The target is 40S ribosomal protein S16 from Spirotrichea, or possibly one domain of it.

Target sequence: MESQKMVQCFGRKKNAVAVATCVKGKGIIRVNGRPLELVEPANLRIKLYEPILLVGGKQFKRVTMRIRVRGGGASNQIFAIRQAMAKALLAYYQKYEDEQSKRELKDLFLQYDRNLLVSDYRRCEPKKFGGKGARARYQKSYR

Starting nanobody, numbered sequentially along the chain: QVQLQESGGGLVQPGGSLRLSCAASGTIVSENDIGWYRQAPGKERELVASILSKGLLLYAESVEGRFTISRDNVKNTLYLQMNSLKPEDTAMYYCRDFDKRSWGQGTQVTVSS

Backbone model:
């Protein structure tokens, strides 16, 4: 019954791909079914928390994110997850909150890490979907 | 409103130690996510350590095992104990309350022989 507020975003680092589904919620974040606190390796866990901390932990308490990650090694997966989370939070704010708050969050993320919101261009993003049509349709949905 | 005041920086030789303090007012360090950033000249700022309101401790890989974050709830103060300091630890260190999105003014740490 609560299917109305949802966004889905992708993150990528080399062969690692993460998909974050963000809905209204109470701050639960899971990666491949596991709580964020238990994602391995532990020494890179702070990287997963950085997007959360940059926007203030209470801002993430308004959403629930479920993330699936596959491919690549553990380090690349961590970066893919980071990217997917940041994009998903911004998309959620753009769609269901106000544009000013979204702009402030985007500025925070870009000041911190320019690559957080940008795919790795050494690996062309839409290799499985040939042609330019899919990207053009994505851009047209911004209207 | 929220004020964060860092202290404890200085000049130290490689291998030395420093303890940074961040005295807070207008916010309660035990109830918020709070931590330390650093920024070297010409580089992007870096989160080096944080303590979450639930008590989870997070450390950047570059400082793990050398730095210890802690807080004193009576004094409402956040600490960063920095041991085995290296020249690459040279930076301005900032305290941040993540829930209030507040920064301190910074304290300079310089590690050189």
């Amino acid at each position: 019954m609560e299917s109305q507020k949802m966004v889905q975003c992708f993150g990528r680092k080399k062969n690692a791909v993460a998909v974050a589904t963000c809905v209204k919620g109470k701050g639960i974040i899971r990666v491949n079914g596991r709580p964020l606190e238990l994602v391995e390796p532990a020494n890179l866990r702070i990287k997963l928390y950085e997007p959360i901390l940059l926007v203030g932990g209470k801002q993430f308490k308004r959403v629930t994110m479920r993330i699936r990650v596959r491919g690549g090694g553990a380090s690349n997966q961590i970066f893919a997850i980071r990217q997917a989370m940041a994009k998903a939070l911004l998309a959620y704010y753009q769609k269901y909150e106000d544009e000013q708050s979204k702009r402030e969050l985007k500025d925070l993320f870009l000041q911190y890490d320019r690559n957080l919101l940008v795919s790795d261009y050494r690996r062309c993003e839409p290799k499985k979907f040939g042609g330019k049509g899919a990207r053009a349709r994505y851009q047209k949905s911004y209207r | 409103q929220v004020q964060l005041q860092e202290s404890g920086g200085g000049l130290v030789q490689p291998g030395g130690s420093l303890r940074l303090s961040c005295a807070a007012s207008g916010t309660i360090v035990s109830e918020n996510d709070i931590g330390w950033y650093r920024q070297a000249p010409g580089k992007e700022r870096e989160l080096v350590a944080s303590i979450l309101s639930k008590g989870l401790l997070l450390y950047a890989e570059s400082v793990e095992g050398r730095f210890t974050i802690s807080r004193d709830n009576v004094k409402n103060t956040l600490y960063l104990q920095m041991n085995s300091l290296k020249p690459e630890d040279t930076a301005m260190y900032y305290c941040r309350d993540f829930d209030k999105r507040s920064w301190g003014q910074g304290t300079q740490v310089t590690v050189s022989s």

Every structure and outcome here is a computational prediction, and none comes from an assay.

Step 1 is D33N, in the binder's CDR1, where the aspartate rests against the target's L53. The variant is a drop, predicted to bind far worse than the starting design. The complex cannot be modelled reliably, and the old contact does not explain why swapping an acid for a similarly sized amide costs so much.

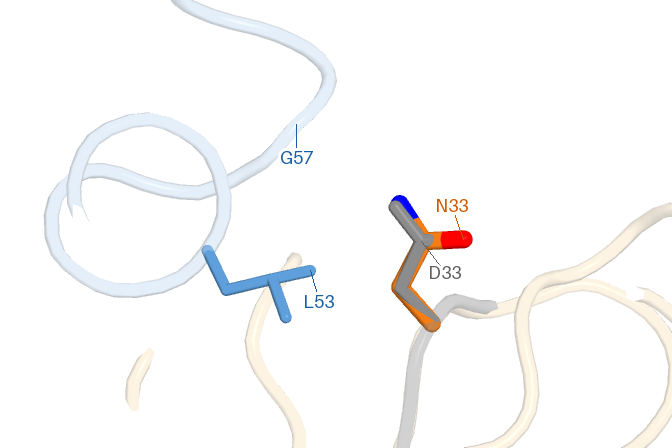
D33N laid onto the earlier pose near target L53 and G57, with the old side chain gray, the new one orange and the target's residues blue. The close-ups each come from a single predicted structure, whose polar contacts are dashed; the description keeps to bonds found in a majority of the models.

Step 2 is L52G, at a CDR2 leucine that leans on the target's Y49. Bottom line on L52G: much poorer predicted binding, and no trustworthy pose. Glycine has no side chain to cover the tyrosine ring and makes the loop more flexible, and either effect could be responsible.

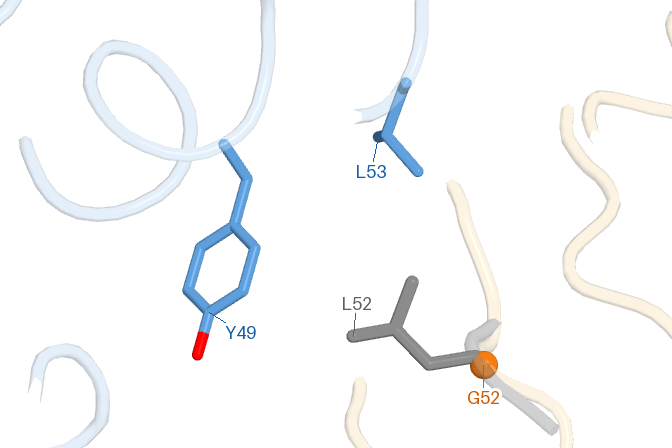
L52G laid onto the earlier pose, beside target Y49 and L53.

Step 3 is L58W+Y59V+R101H. In CDR2, L58 sits against the target's I46 and Y49, while Y59 only grazes target N43 and I46. In CDR3, R101 hydrogen-bonds to the backbone of target V55. For this variant, the modelled interface binds far worse, and the binder's placement becomes uncertain. A bulky tryptophan might crowd the surface and a histidine might fall short of the backbone, but the blame cannot be assigned to any one substitution.

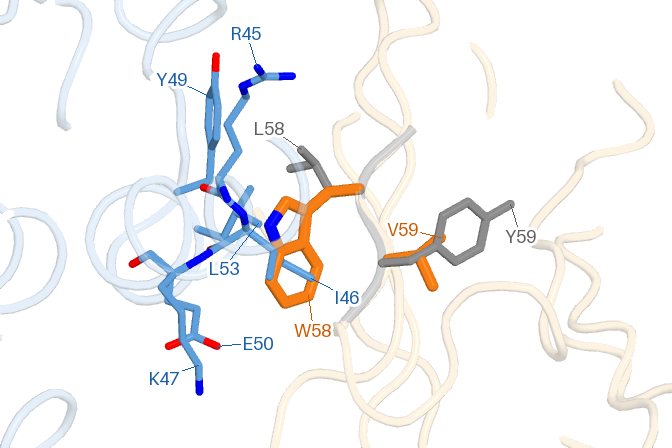
L58W and Y59V laid onto the earlier pose, with target residues including R45, I46, Y49 and L53.

Step 4 is F98S, replacing a CDR3 phenylalanine that lies against the target's L53. F98S leaves the binder's predicted hold on the target far tighter, and it becomes the running best. The serine still touches that leucine and adds a hydrogen bond to its backbone. The binder's R96 now bonds to the same backbone and meets target L54, while framework L47 gains a backbone hydrogen bond to target Y112. Removing the ring probably lets the binder settle closer, where polar groups can reach the helix backbone.

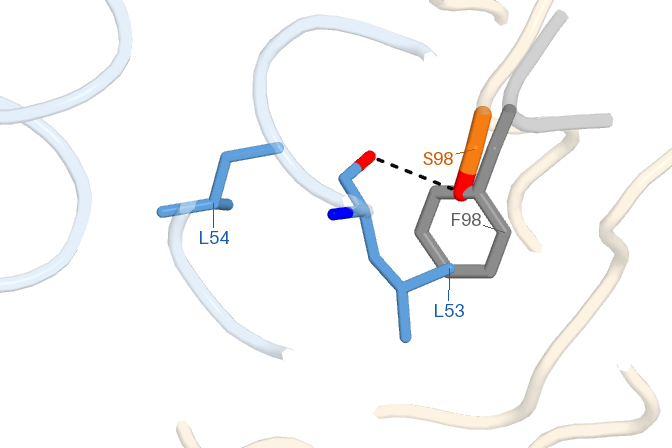
F98S with target L53 and L54.

Step 5 is R101N. In the running best, this arginine bonds to the backbone of target V55, lies along target V55 and L108, and forms a salt bridge with target E104. The variant's affinity is estimated to be far lower than that of the running best. Asparagine makes no lasting contact with the target, probably because it has neither arginine's reach nor its positive charge.

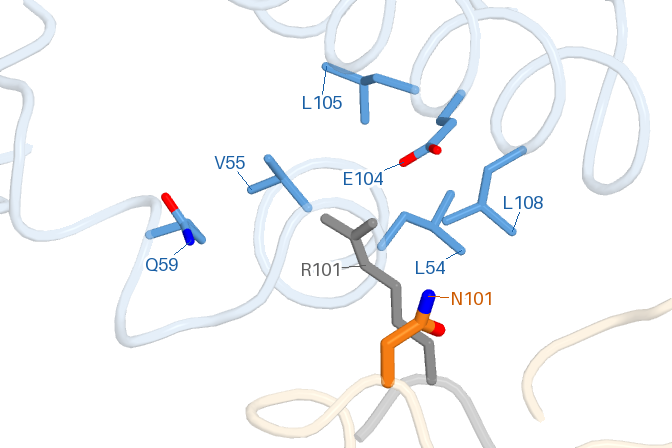
R101N with target residues including V55, E104 and L108.

Step 6 is D33E+L52V+R96S. The binder's D33 touches target L53, and its L52 touches target Y49 and L53. In CDR3, R96 bonds to the backbone of target L53 and L54 and rests on the latter. This variant is a drop, expected to bind far worse, with no dependable pose. Serine is unlikely to replace the arginine's hydrogen bonds, though the longer acid or shorter valine could also contribute.

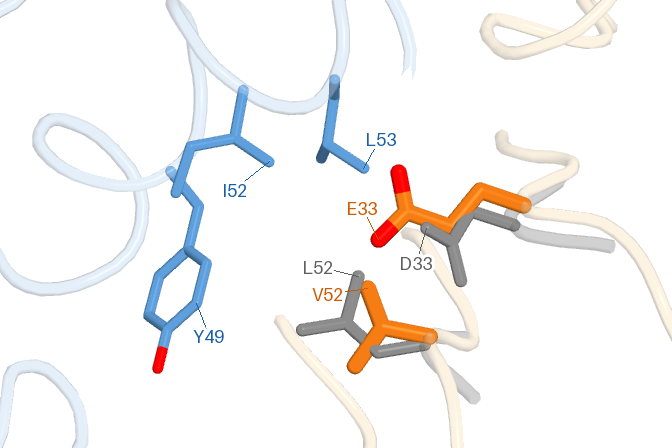
D33E and L52V laid onto the earlier pose, near target Y49, I52 and L53.

Step 7 is S50A, at a CDR2 serine that just brushes the target's L53. Bottom line on S50A: improved predicted binding, so it joins F98S in the running best. The alanine makes proper contact with the leucine. A methyl group likely suits this greasy neighbor better than a hydroxyl, which is costly to bury without a partner.

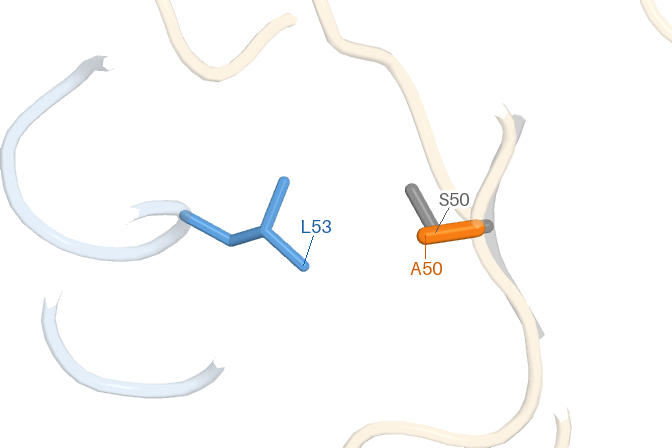
S50A beside target L53.

Step 8 is D33S, again changing the aspartate that rests against the target's L53. For the D33S variant, the interface is computed to bind worse than the running best. Serine hardly reaches the leucine, which suggests that the position needs enough bulk to close the gap.

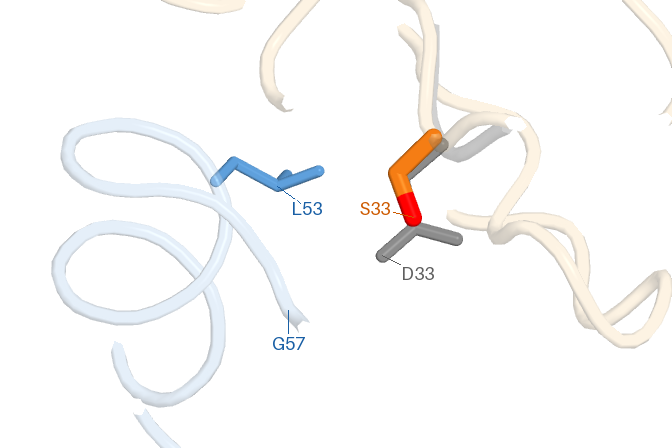
D33S near target L53 and G57.

Step 9 is V29I+D33N+S53K. The binder's D33 touches target L53, while its V29 in CDR1 and S53 in CDR2 have no consistent contact. The trio leaves the predicted hold about as it was and is not carried forward. The new isoleucine and lysine stay off the target, and N33 keeps the leucine contact. The binder's A50 loses touch with target L53, and its R101 no longer lies against target V55. Unlike in step 1, asparagine is tolerated, so the charge at position 33 seems dispensable in this setting. The earlier substitutions or the accompanying ones may account for the difference.

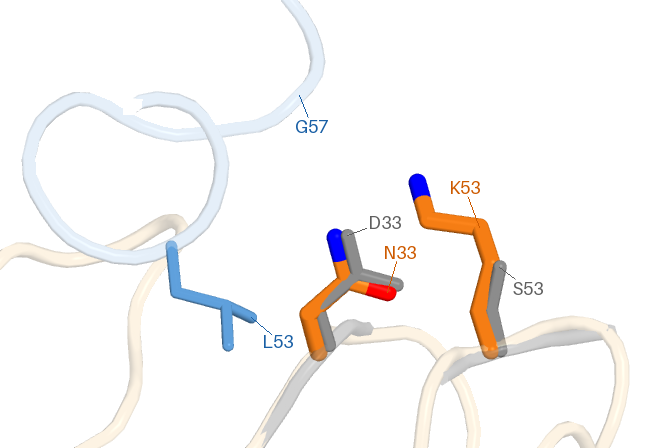
D33N and S53K, with target L53 and G57.

Step 10 is L58N, at the binder leucine that meets the target's I46 and Y49. The variant's affinity is estimated to be far below that of the running best. Asparagine touches both residues, and the binder's L47 picks up target E50. However, the binder's A50 parts from target L53, and its L56 from target Y49. A polar amide is probably a poor partner for this hydrophobic patch, even when it reaches.

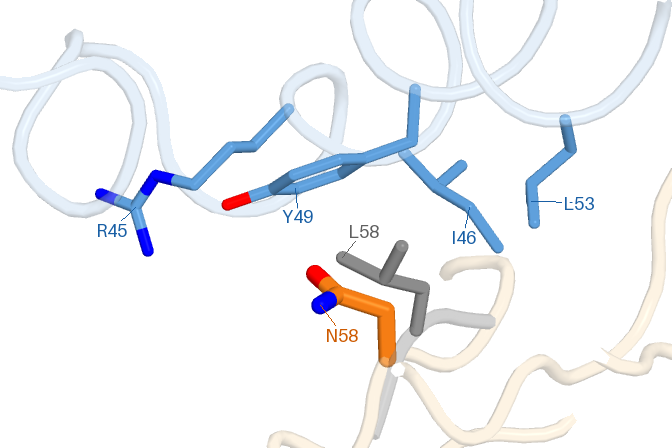
L58N with target R45, I46, Y49 and L53.

Step 11 is R101D, at the arginine that engages the target's V55, L108 and E104. The R101D variant is a drop, predicted to bind far worse. Aspartate finds no stable partner, and the binder also loses its A50 contact with target L53, its E61 contact with target N43, and its D99 bond to target G57. The acid is short and may be repelled by target E104, although neutral asparagine also fared badly, so repulsion need not be the main cause.

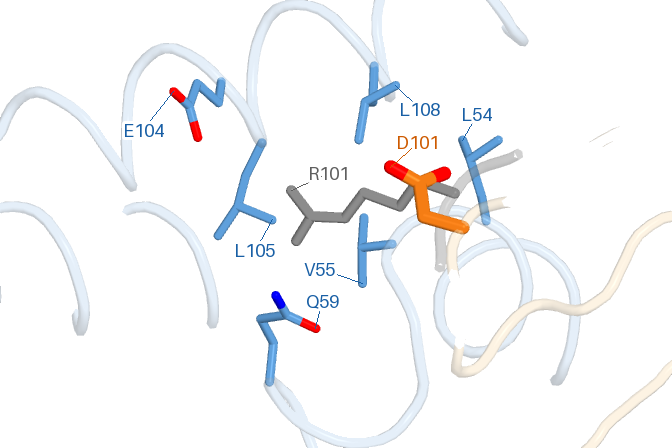
R101D with target residues including V55, E104 and L108.

Step 12 is D99A, at a CDR3 aspartate that hydrogen-bonds to the backbone of the target's G57. Bottom line on D99A: poorer predicted binding. Alanine falls out of contact, the binder's A50 leaves target L53, and S98 loses its bond to that leucine's backbone. New contacts from the binder's L47 to target E50 and from R101 to target Q59 do not make up for this. The acid probably helps anchor CDR3.

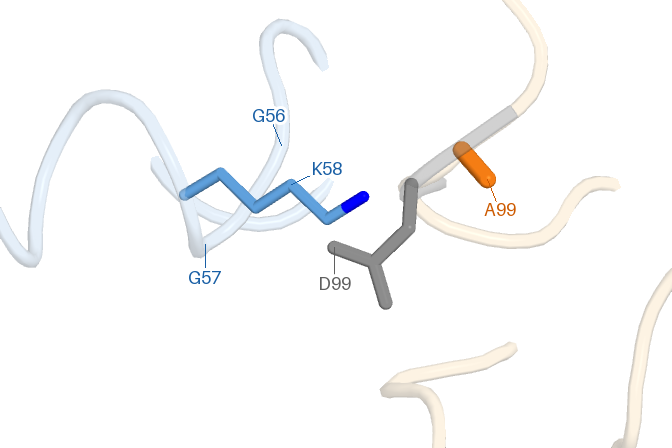
D99A near target G56, G57 and K58.

Step 13 is V29I+I34M+D99E. The binder's V29 and I34, both in CDR1, have no regular contact with the target, while D99 bonds to the backbone of target G57. For this variant, the modelled interface binds better, and all three substitutions enter the running best. E99 lies against target G56 and K58 and bonds to the backbone of G57 and K58, though the binder's S98 gives up its hydrogen bond to target L53. Glutamate's extra reach is a plausible cause. Still, it was not tried alone, and I29 and M34 could act indirectly despite staying off the target.

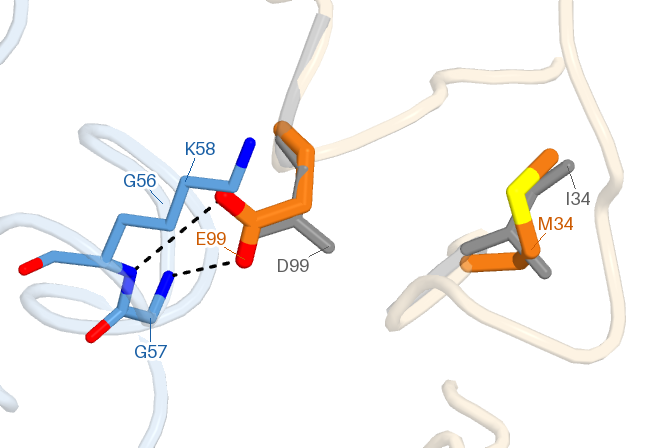
D99E and I34M, with target G56, G57 and K58.

Step 14 is L58Y, where the binder's leucine now touches the target's R45, I46 and Y49. L58Y leaves the predicted hold far looser than that of the running best. The pose shifts, with the tyrosine landing on target Y49 and L53. The binder's L52 and L56 both lose target Y49, and its A50 loses target L53. The ring seems too large for the space. Taken with L58N, this suggests that both leucine's size and its nonpolar character matter.

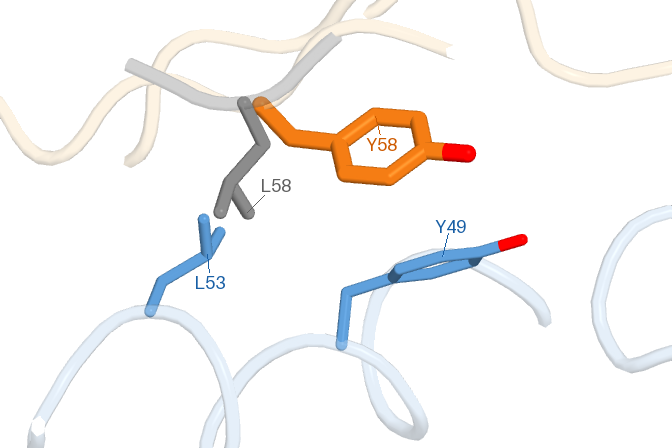
L58Y beside target Y49 and L53, with the old binder laid onto the new pose.

Step 15 is R101P, at the arginine that still bridges to the target's E104, bonds to its V55 backbone and lies along its V55 and L108. The variant's affinity is estimated to be lower than that of the running best. Proline keeps only the contact with target L108. That foothold may explain why the penalty is milder than for asparagine or aspartate, although those were tried on earlier designs.

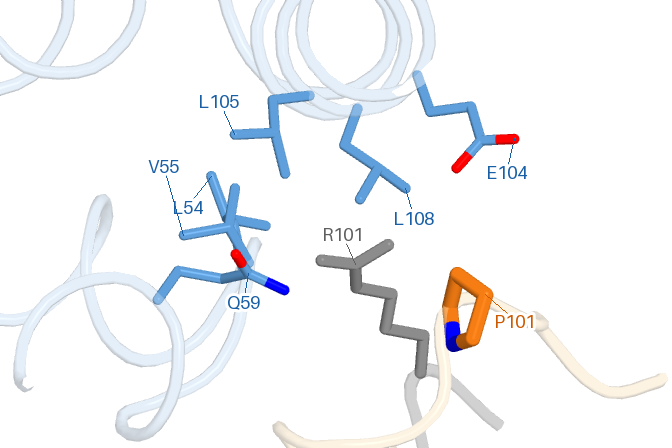
R101P with target residues including V55, E104 and L108.

The best design overall comes from step 13 and carries V29I+I34M+S50A+F98S+D99E. It is predicted to bind far better than the start, with a confidently modelled interface.

Final sequence: QVQLQESGGGLVQPGGSLRLSCAASGTIISENDMGWYRQAPGKERELVAAILSKGLLLYAESVEGRFTISRDNVKNTLYLQMNSLKPEDTAMYYCRDSEKRSWGQGTQVTVSS

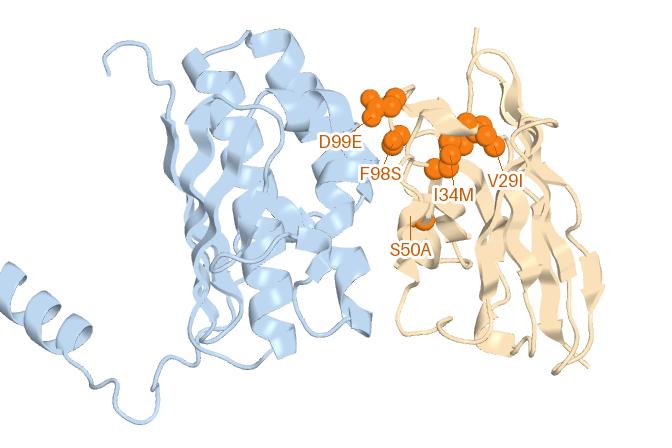
The final complex, with the target pale blue, the binder pale orange and the side chains that differ from the start as orange spheres.

The predictions favor a binder that covers the target's helical I46, Y49 and L53 with modestly sized nonpolar side chains: leucines at binder positions 47, 52, 56 and 58, and alanine at 50. Beside target L53, they prefer serine to phenylalanine at 98, and aspartate is the safest choice tried at 33.

They also favor polar side chains in CDR3 that reach the target's backbone from L53 to K58. These are R96, an acid at 99 (glutamate in the best design), and R101, which also pairs with target E104. The binder's Y37, K54 and E61 add contacts with target Y112, E37 and N43 respectively, though none of these three was varied. The changes to avoid, on these predictions, are aromatic or polar replacements at 58, glycine at 52, serine at 33, alanine at 99, and giving up the arginine at 101.